Mutating a minibinder against a DUF3237 family protein

The starting design was an 80-residue minibinder modelled with its first strand lying alongside a strand of its target, a DUF3237 family protein from Mycolicibacter, or possibly one domain of it.

Target sequence: MTPPVLEFFATFSVQVDAHLEIGTTLEGHRRIVPITGGTVRGPRISGKILPGGADFQVAQAPDLVLLEANYAVELDDGDRIYVTNRGVRSGLPSDMTAVAEGQPVDPRRLYFRCTPQLHATSSARAWLDRSV

Starting binder sequence: GSKLYIDALGQYMEINIDEGEDELRATIYLFDVDDEDIEEQAQVAIDALRELAEERGFDFDRAEVERLADRRLLVTARRR

Predicted starting complex, target first:
């Protein structure tokens, strides 16, 4: 058992503003979603999400969006954690469009997976660097 | 409007929040949630929404929760 993920469970509730439509690049259609705050709640860590991060999205095809969120968390004791969360959202193009436009969609028709990486800034929480 | 993205145990939920002057309306989507965890994760999403709504001055103790579908909920709360 490599990571202790199950032992330190935390819910990340990330508050965001309206996305910034950037446009189509060679990598695909780019959108940036500003992160404005939020919370982390778990048995071993608890704190708030600091403003200033963002979710950087690229739609590489009508049925595929790659996501990379980068943000920081300040724990209740003042310690800080940096988060890099890479993910994929996919589905039928019409469903992907509906989600992007805030229209009702059947959540069962969409795939989403992410792999968050937590980066400790203190020795007290160095065990987070080995969690995936 | 604004959104809340929730990642809990590798399961993913989104909340679309429409905040009016006297009323907050929020739609919860349980996107990537295992079937056996639906009710537990719905409660996780509701709890996260409560924390945000109360911070913004809404009375969540009297909020109405309506299930629109097995993975879609509507929450309505009035300003305190």
């Amino acid at each position: 058992m490599t990571p202790p993920v199950l032992e330190f469970f935390a819910t990340f509730s990330v508050q965001v503003d309206a996305h910034l439509e950037i446009g189509t690049t060679l990598e695909g259609h780019r959108r940036i979603v500003p992160i404005t705050g939020g919370t982390v709640r778990g048995p071993r860590i608890s704190g708030k999400i600091l403003p200033g991060g963002a979710d950087f999205q690229v739609a590489q095809a009508p049925d595929l969006v790659l996501l990379e969120a980068n943000y920081a968390v300040e724990l209740d004791d003042g310690d800080r954690i940096y988060v890099t969360n890479r993910g994929v959202r996919s589905g039928l193009p019409s469903d992907m469009t509906a989600v992007a436009e805030g229209q009702p969609v059947d959540p069962r028709r969409l795939y989403f997976r992410c792999t968050p990486q937590l980066h400790a800034t203190s020795s007290a929480r160095a065990w987070l660097d080995r969690s995936v | 409007g604004s959104k809340l993205y929730i990642d809990a145990l590798g399961q993913y939920m989104e909340i679309n929040i429409d905040e009016g002057e006297d009323e907050l309306r929020a739609t919860i989507y349980l996107f990537d949630v295992d079937d056996e965890d639906i009710e537990e994760q719905a409660q996780v999403a509701i709890d996260a929404l409560r924390e945000l709504a109360e911070e913004r001055g809404f009375d969540f103790d009297r909020a109405e929760v309506e299930r629109l579908a097995d993975r879609r909920l509507l929450v309505t709360a009035r300003r305190r």

The binder's K3, Y5 and D7 formed backbone hydrogen bonds with the target's V16, V14 and F12, respectively. On the binder's third strand, Y29 and F31 rested against a nonpolar target patch around V105 and P107. Salt bridges reached the target's R41, R89, R108 and R113.

All structures and mutation effects described here were inferred by computation, not measured. Each trial altered the best design so far, called the reference, and was compared with it.

In trial 1, after K to R at position 3, the binder was predicted to hold the target more loosely than the reference did. Arginine preserved the positive charge, the backbone hydrogen bond and the packing against the target's V16, so the contacts did not explain the loss.

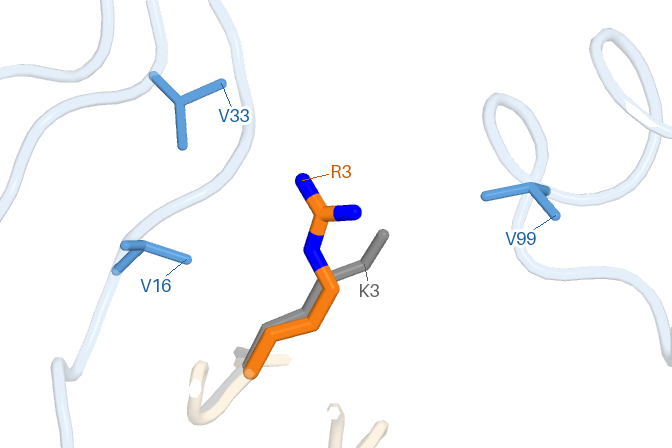
K to R at position 3 near the target's V16, V33 and V99, with the old side chain gray, the new one orange and target residues blue. In every panel, a dashed line is a polar contact in that particular model; the text goes by what most predictions agree on, which may be fewer bonds.

Following L to M at position 52 in trial 2, the binder was expected to bind about as tightly as the reference. From the first helix, leucine had leaned on the target's Q15, which methionine only grazed. That contact apparently mattered little, and leucine stayed.

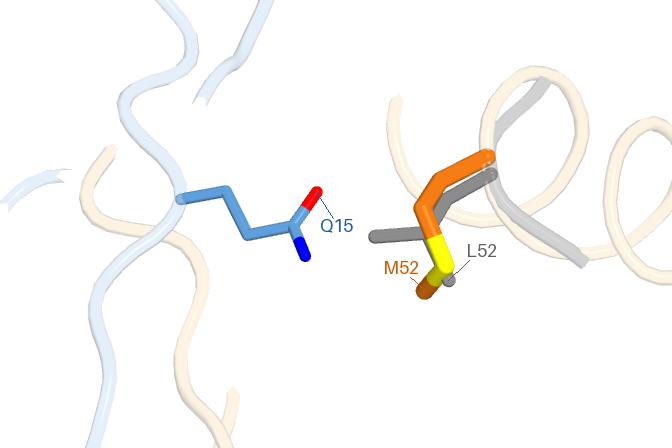
L to M at position 52, beside the target's Q15.

Trial 3 changed K to N at position 3, and predicted binding was impaired. The shorter, neutral asparagine made the same contacts with the target's V16. As with arginine, the contacts offered no reason for preferring lysine.

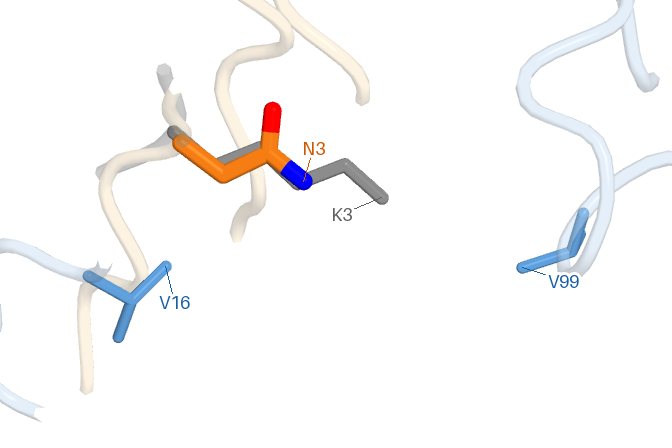
K to N at position 3, near the target's V16 and V99.

In trial 4, F to N at position 31 was a large step backward in predicted binding. Phenylalanine had packed against the target's V99, V105, P107 and L110, whereas asparagine found no lasting contact. Salt bridges to the target's R89 and R113 also vanished. A small polar side chain probably could not replace the ring as an anchor on this hydrophobic patch.

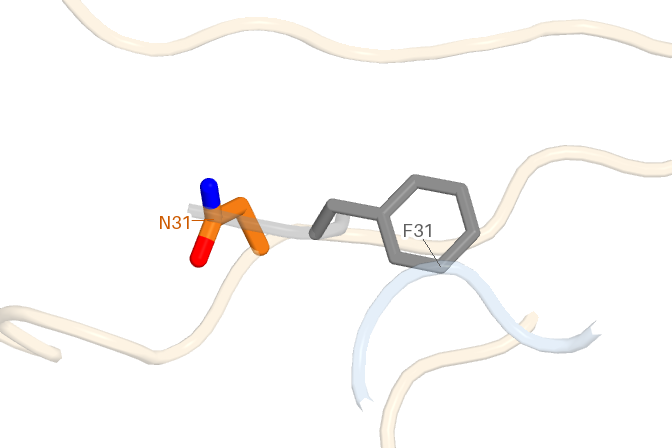
F to N at position 31, with the old binder laid onto the new pose and no target residue close enough to draw.

In trial 5, after Y to F at position 29, the modelled binder held on more loosely than the reference. Tyrosine had rested on the target's V105 and P107. Phenylalanine, lacking the hydroxyl, met P104 instead, and the binder's F31 lost the target's V99 and V105. Tyrosine may therefore have helped seat its neighbour.

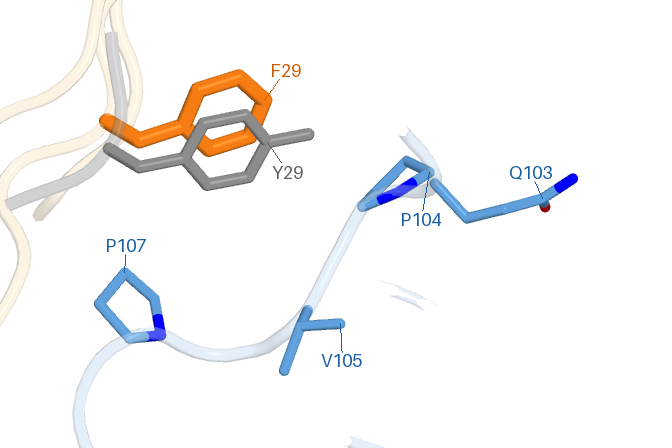
Y to F at position 29, with the target's Q103, P104, V105 and P107.

Following L to F at position 4 in trial 6, the binder was expected to bind far less tightly. Leucine had lain across the target's S13, V14 and Q15, and phenylalanine missed V14. The binder's I6 gained packing, but A8, F31 and L52 lost some, suggesting that the bulky ring disturbed the fit beyond the first strand.

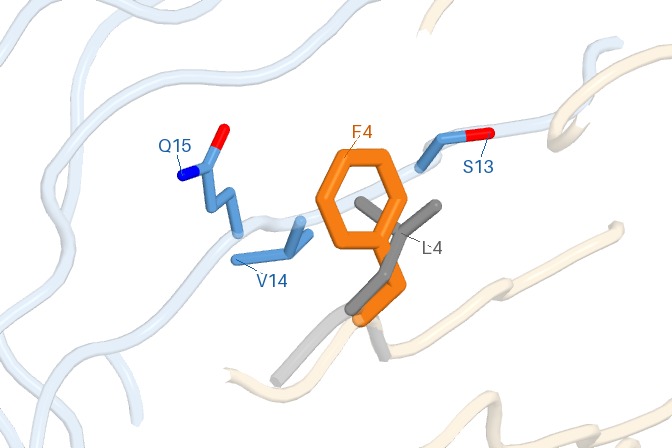
L to F at position 4, against the target's S13, V14 and Q15.

Trial 7 changed Y to D at position 12, on the second strand, and computed binding weakened. Tyrosine had packed on the target's F112. Aspartate touched F112, R113 and C114 and hydrogen-bonded to the C114 backbone, but the binder's F31 slipped off the target's V99 and V105. The added polar contacts seemingly could not repay the lost hydrophobic packing.

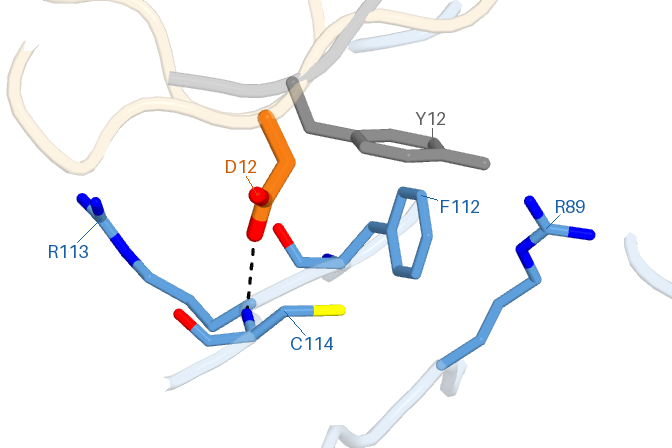
Y to D at position 12, with the target's R89, F112, R113 and C114.

In trial 8, D to I at position 7 improved predicted binding. Isoleucine kept the backbone hydrogen bond to the target's F12 and added packing on F12 and C114. Aspartate is costly to strip of water, so a nonpolar side chain plausibly suited these surroundings better. This design became the reference.

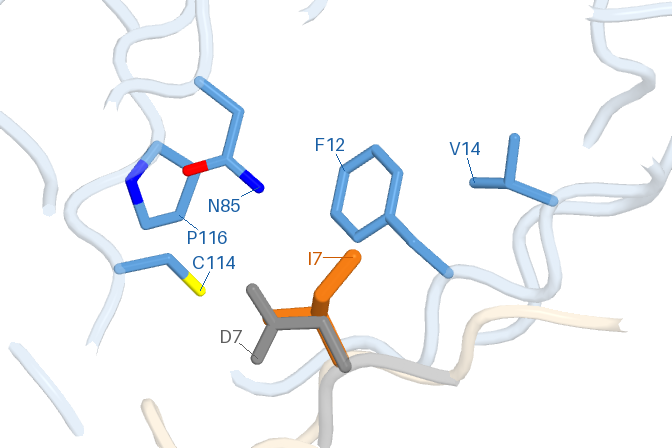
D to I at position 7, among the target's F12, V14, N85, C114 and P116.

In trial 9, after D to S at position 32, the binder's predicted hold was looser than the reference's. Serine retained aspartate's packing and hydrogen bond with the target's F112, but lost the packing on Y111 and a backbone hydrogen bond to R113. The binder's F31 also left the target's V105. Aspartate's reach and charge may have steadied the third strand.

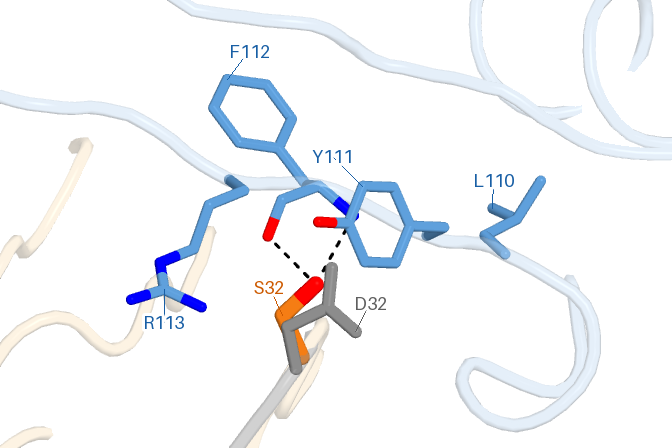
D to S at position 32, beside the target's L110, Y111, F112 and R113.

Following I to K at position 6 in trial 10, the binder was expected to bind much less tightly. Isoleucine had only brushed the target's T11, F12 and S13. With lysine the pose shifted, and position 6 took over the backbone bond to the target's V16 from the binder's K3. Isoleucine, which favors strands, may have kept the pairing in register.

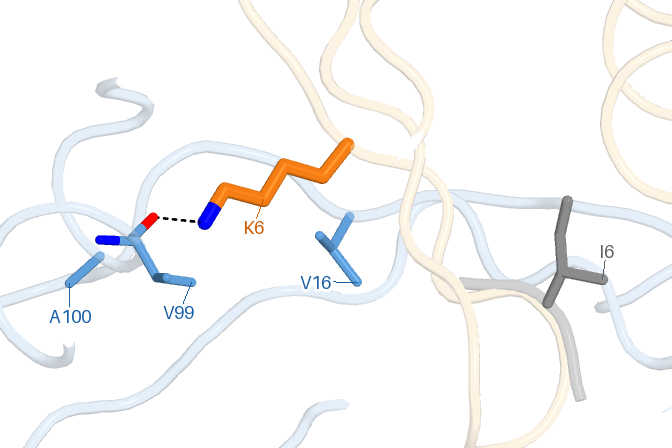
I to K at position 6, with the old binder laid onto the new pose near the target's V16, V99 and A100.

Trial 11 changed I to W at position 7, with no net effect on predicted binding. Tryptophan kept isoleucine's contacts and reached the target's P116, while the binder's L4 lost the target's V14. The site accepted extra bulk without rewarding it, and isoleucine stayed.

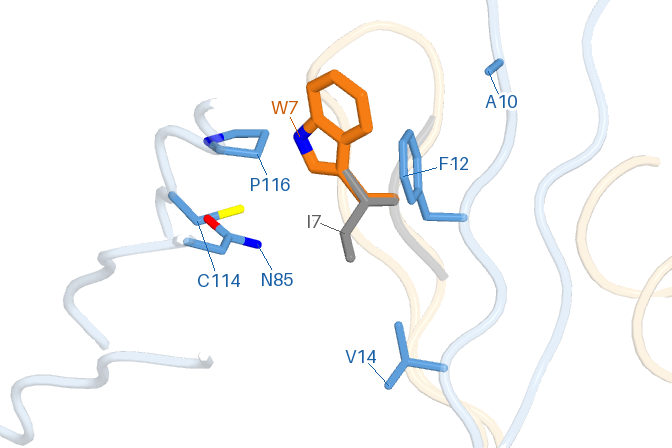
I to W at position 7, with the target's A10, F12, V14, N85, C114 and P116.

In trial 12, L to N at position 9 was an improvement in computed binding. In this loop, leucine had scarcely reached the target's F9 and A10, whereas asparagine packed on F9. Asparagine also fits turns well, which may have helped. The mutation joined I7 in the new reference.

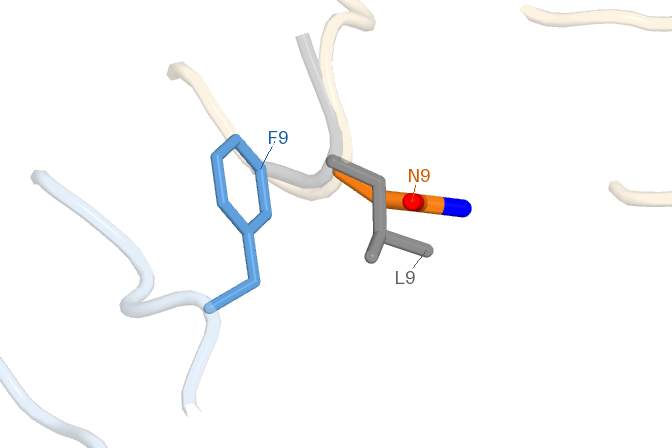
L to N at position 9, beside the target's F9.

In trial 13, after D to Q at position 70, the binder was predicted to hold on about as tightly as the reference. Aspartate had formed a salt bridge from its loop to the target's R108, which neutral glutamine hardly reached. The bridge appeared dispensable, although aspartate was retained.

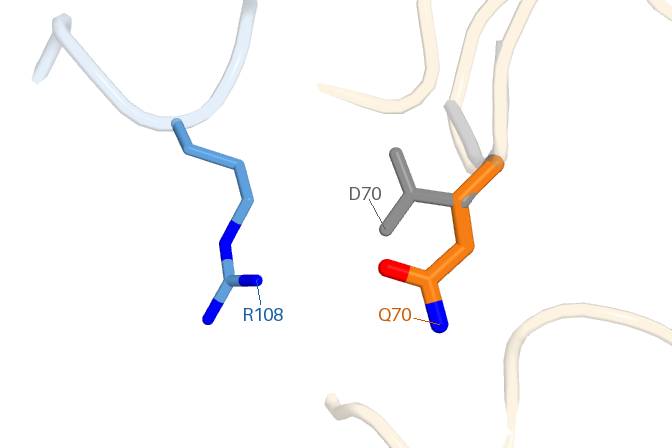
D to Q at position 70, near the target's R108.

Following K to E at position 3 in trial 14, the binder was expected to bind far less tightly. Lysine had paired with the target's V16, but the glutamate variant could not be placed reliably, leaving its contacts unknown. Charge reversal may have contributed, though charge alone could not explain why arginine had also done worse than lysine.

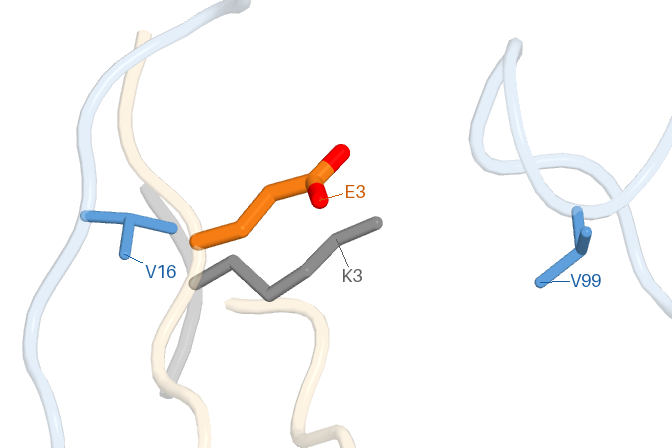
K to E at position 3, with the variant laid onto the earlier design's pose near the target's V16 and V99.

Trial 15 changed R to G at position 72, and predicted binding was severely impaired. From the fifth strand, arginine had packed on the target's P107, whereas glycine made no persistent contact. Both the missing side chain and a more flexible backbone could have been responsible.

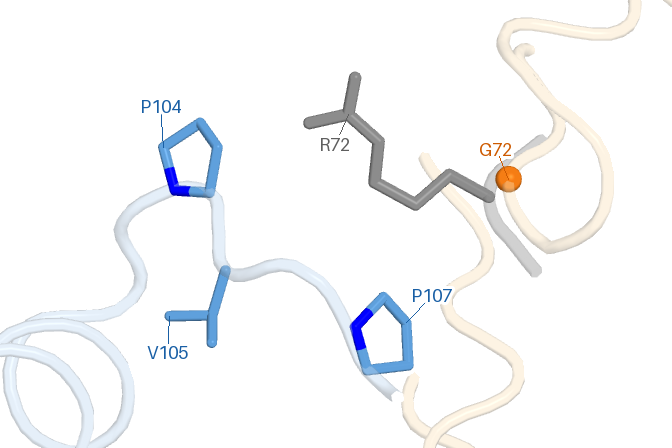
R to G at position 72, near the target's P104, V105 and P107.

In trial 16, R to K at position 71 was a step forward in predicted binding. Both side chains packed from this loop onto the target's P107 and R108, and lysine sat close to R108's like charge. Elsewhere, the binder's D35 regained a salt bridge to R108, and its Y5 packed and hydrogen-bonded with the target's D55. The gain may thus have been indirect. This design became the reference.

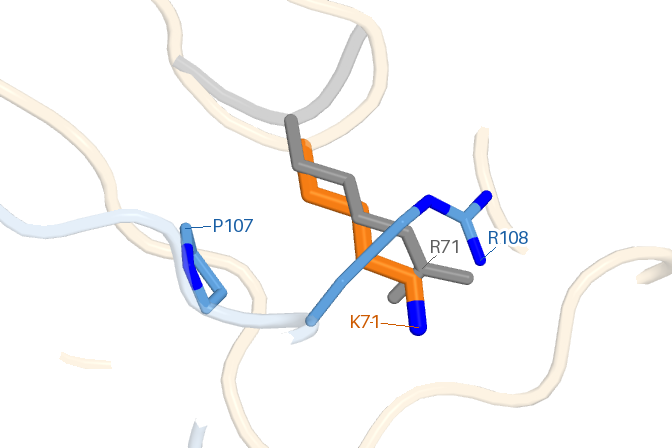
R to K at position 71, beside the target's P107 and R108.

In trial 17, after Y to R at position 29, the modelled binder held on more loosely than the reference. Arginine traded the target's V105 and P107 for packing on V99 and a hydrogen bond to the Q103 backbone. The binder's F31 and D32 gained contacts, while Y5 and I7 lost some. Like phenylalanine, arginine gave up tyrosine's seat, which probably mattered.

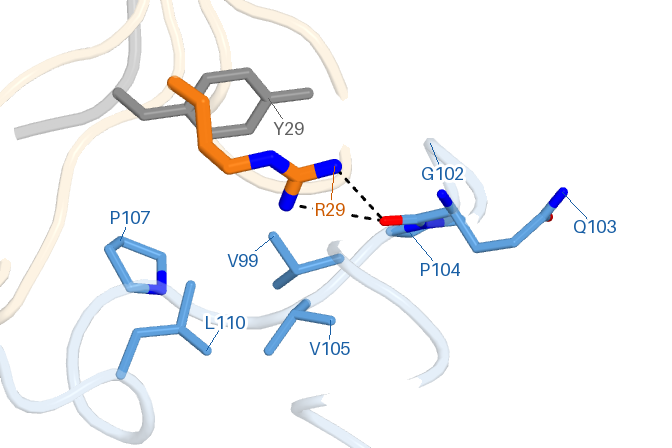
Y to R at position 29, with the target's V99, Q103, V105 and P107 among the residues drawn.

Following I to V at position 7 in trial 18, the binder was expected to bind about as tightly as the reference. Valine kept the backbone bond to the target's F12 but lost the packing. This suggested that replacing aspartate with something nonpolar had mattered more than any particular contact. Isoleucine stayed.

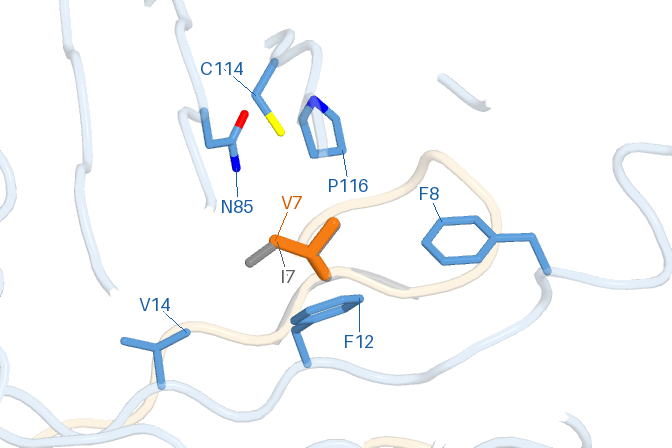
I to V at position 7, with the target's F8, F12, V14, N85, C114 and P116.

The best design overall carried D to I at position 7, L to N at position 9 and R to K at position 71. Its interface was modelled with confidence, and its predicted binding was far better than the starting design's.

Final binder sequence: GSKLYIIANGQYMEINIDEGEDELRATIYLFDVDDEDIEEQAQVAIDALRELAEERGFDFDRAEVERLADKRLLVTARRR

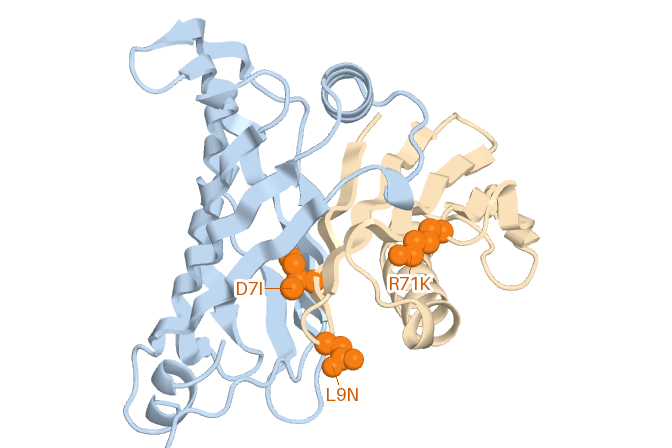
The whole final complex, with the target pale blue, the binder pale orange and side chains that differ from the start as orange spheres.

The predictions favored a binder strand paired in register with the target's F12, V14 and V16. On the binder, that meant lysine at position 3, leucine at 4, isoleucine at 6 and a nonpolar residue at 7, where size mattered little, with asparagine at 9 in the following loop. They also favored covering the target's patch of V99, V105, P107 and L110 with the binder's F31 and Y29, supported by R72 and K71, and placing the binder's Y12 and D32 against the target's F112. Binder positions 52 and 70 tolerated the substitutions tried.

The changes to avoid, by these predictions, were a bulky ring at position 4, charge at 6 or 7, negative charge at 3, glycine at 72, and any trade of aromatic packing at 12, 29 or 31 for polar side chains.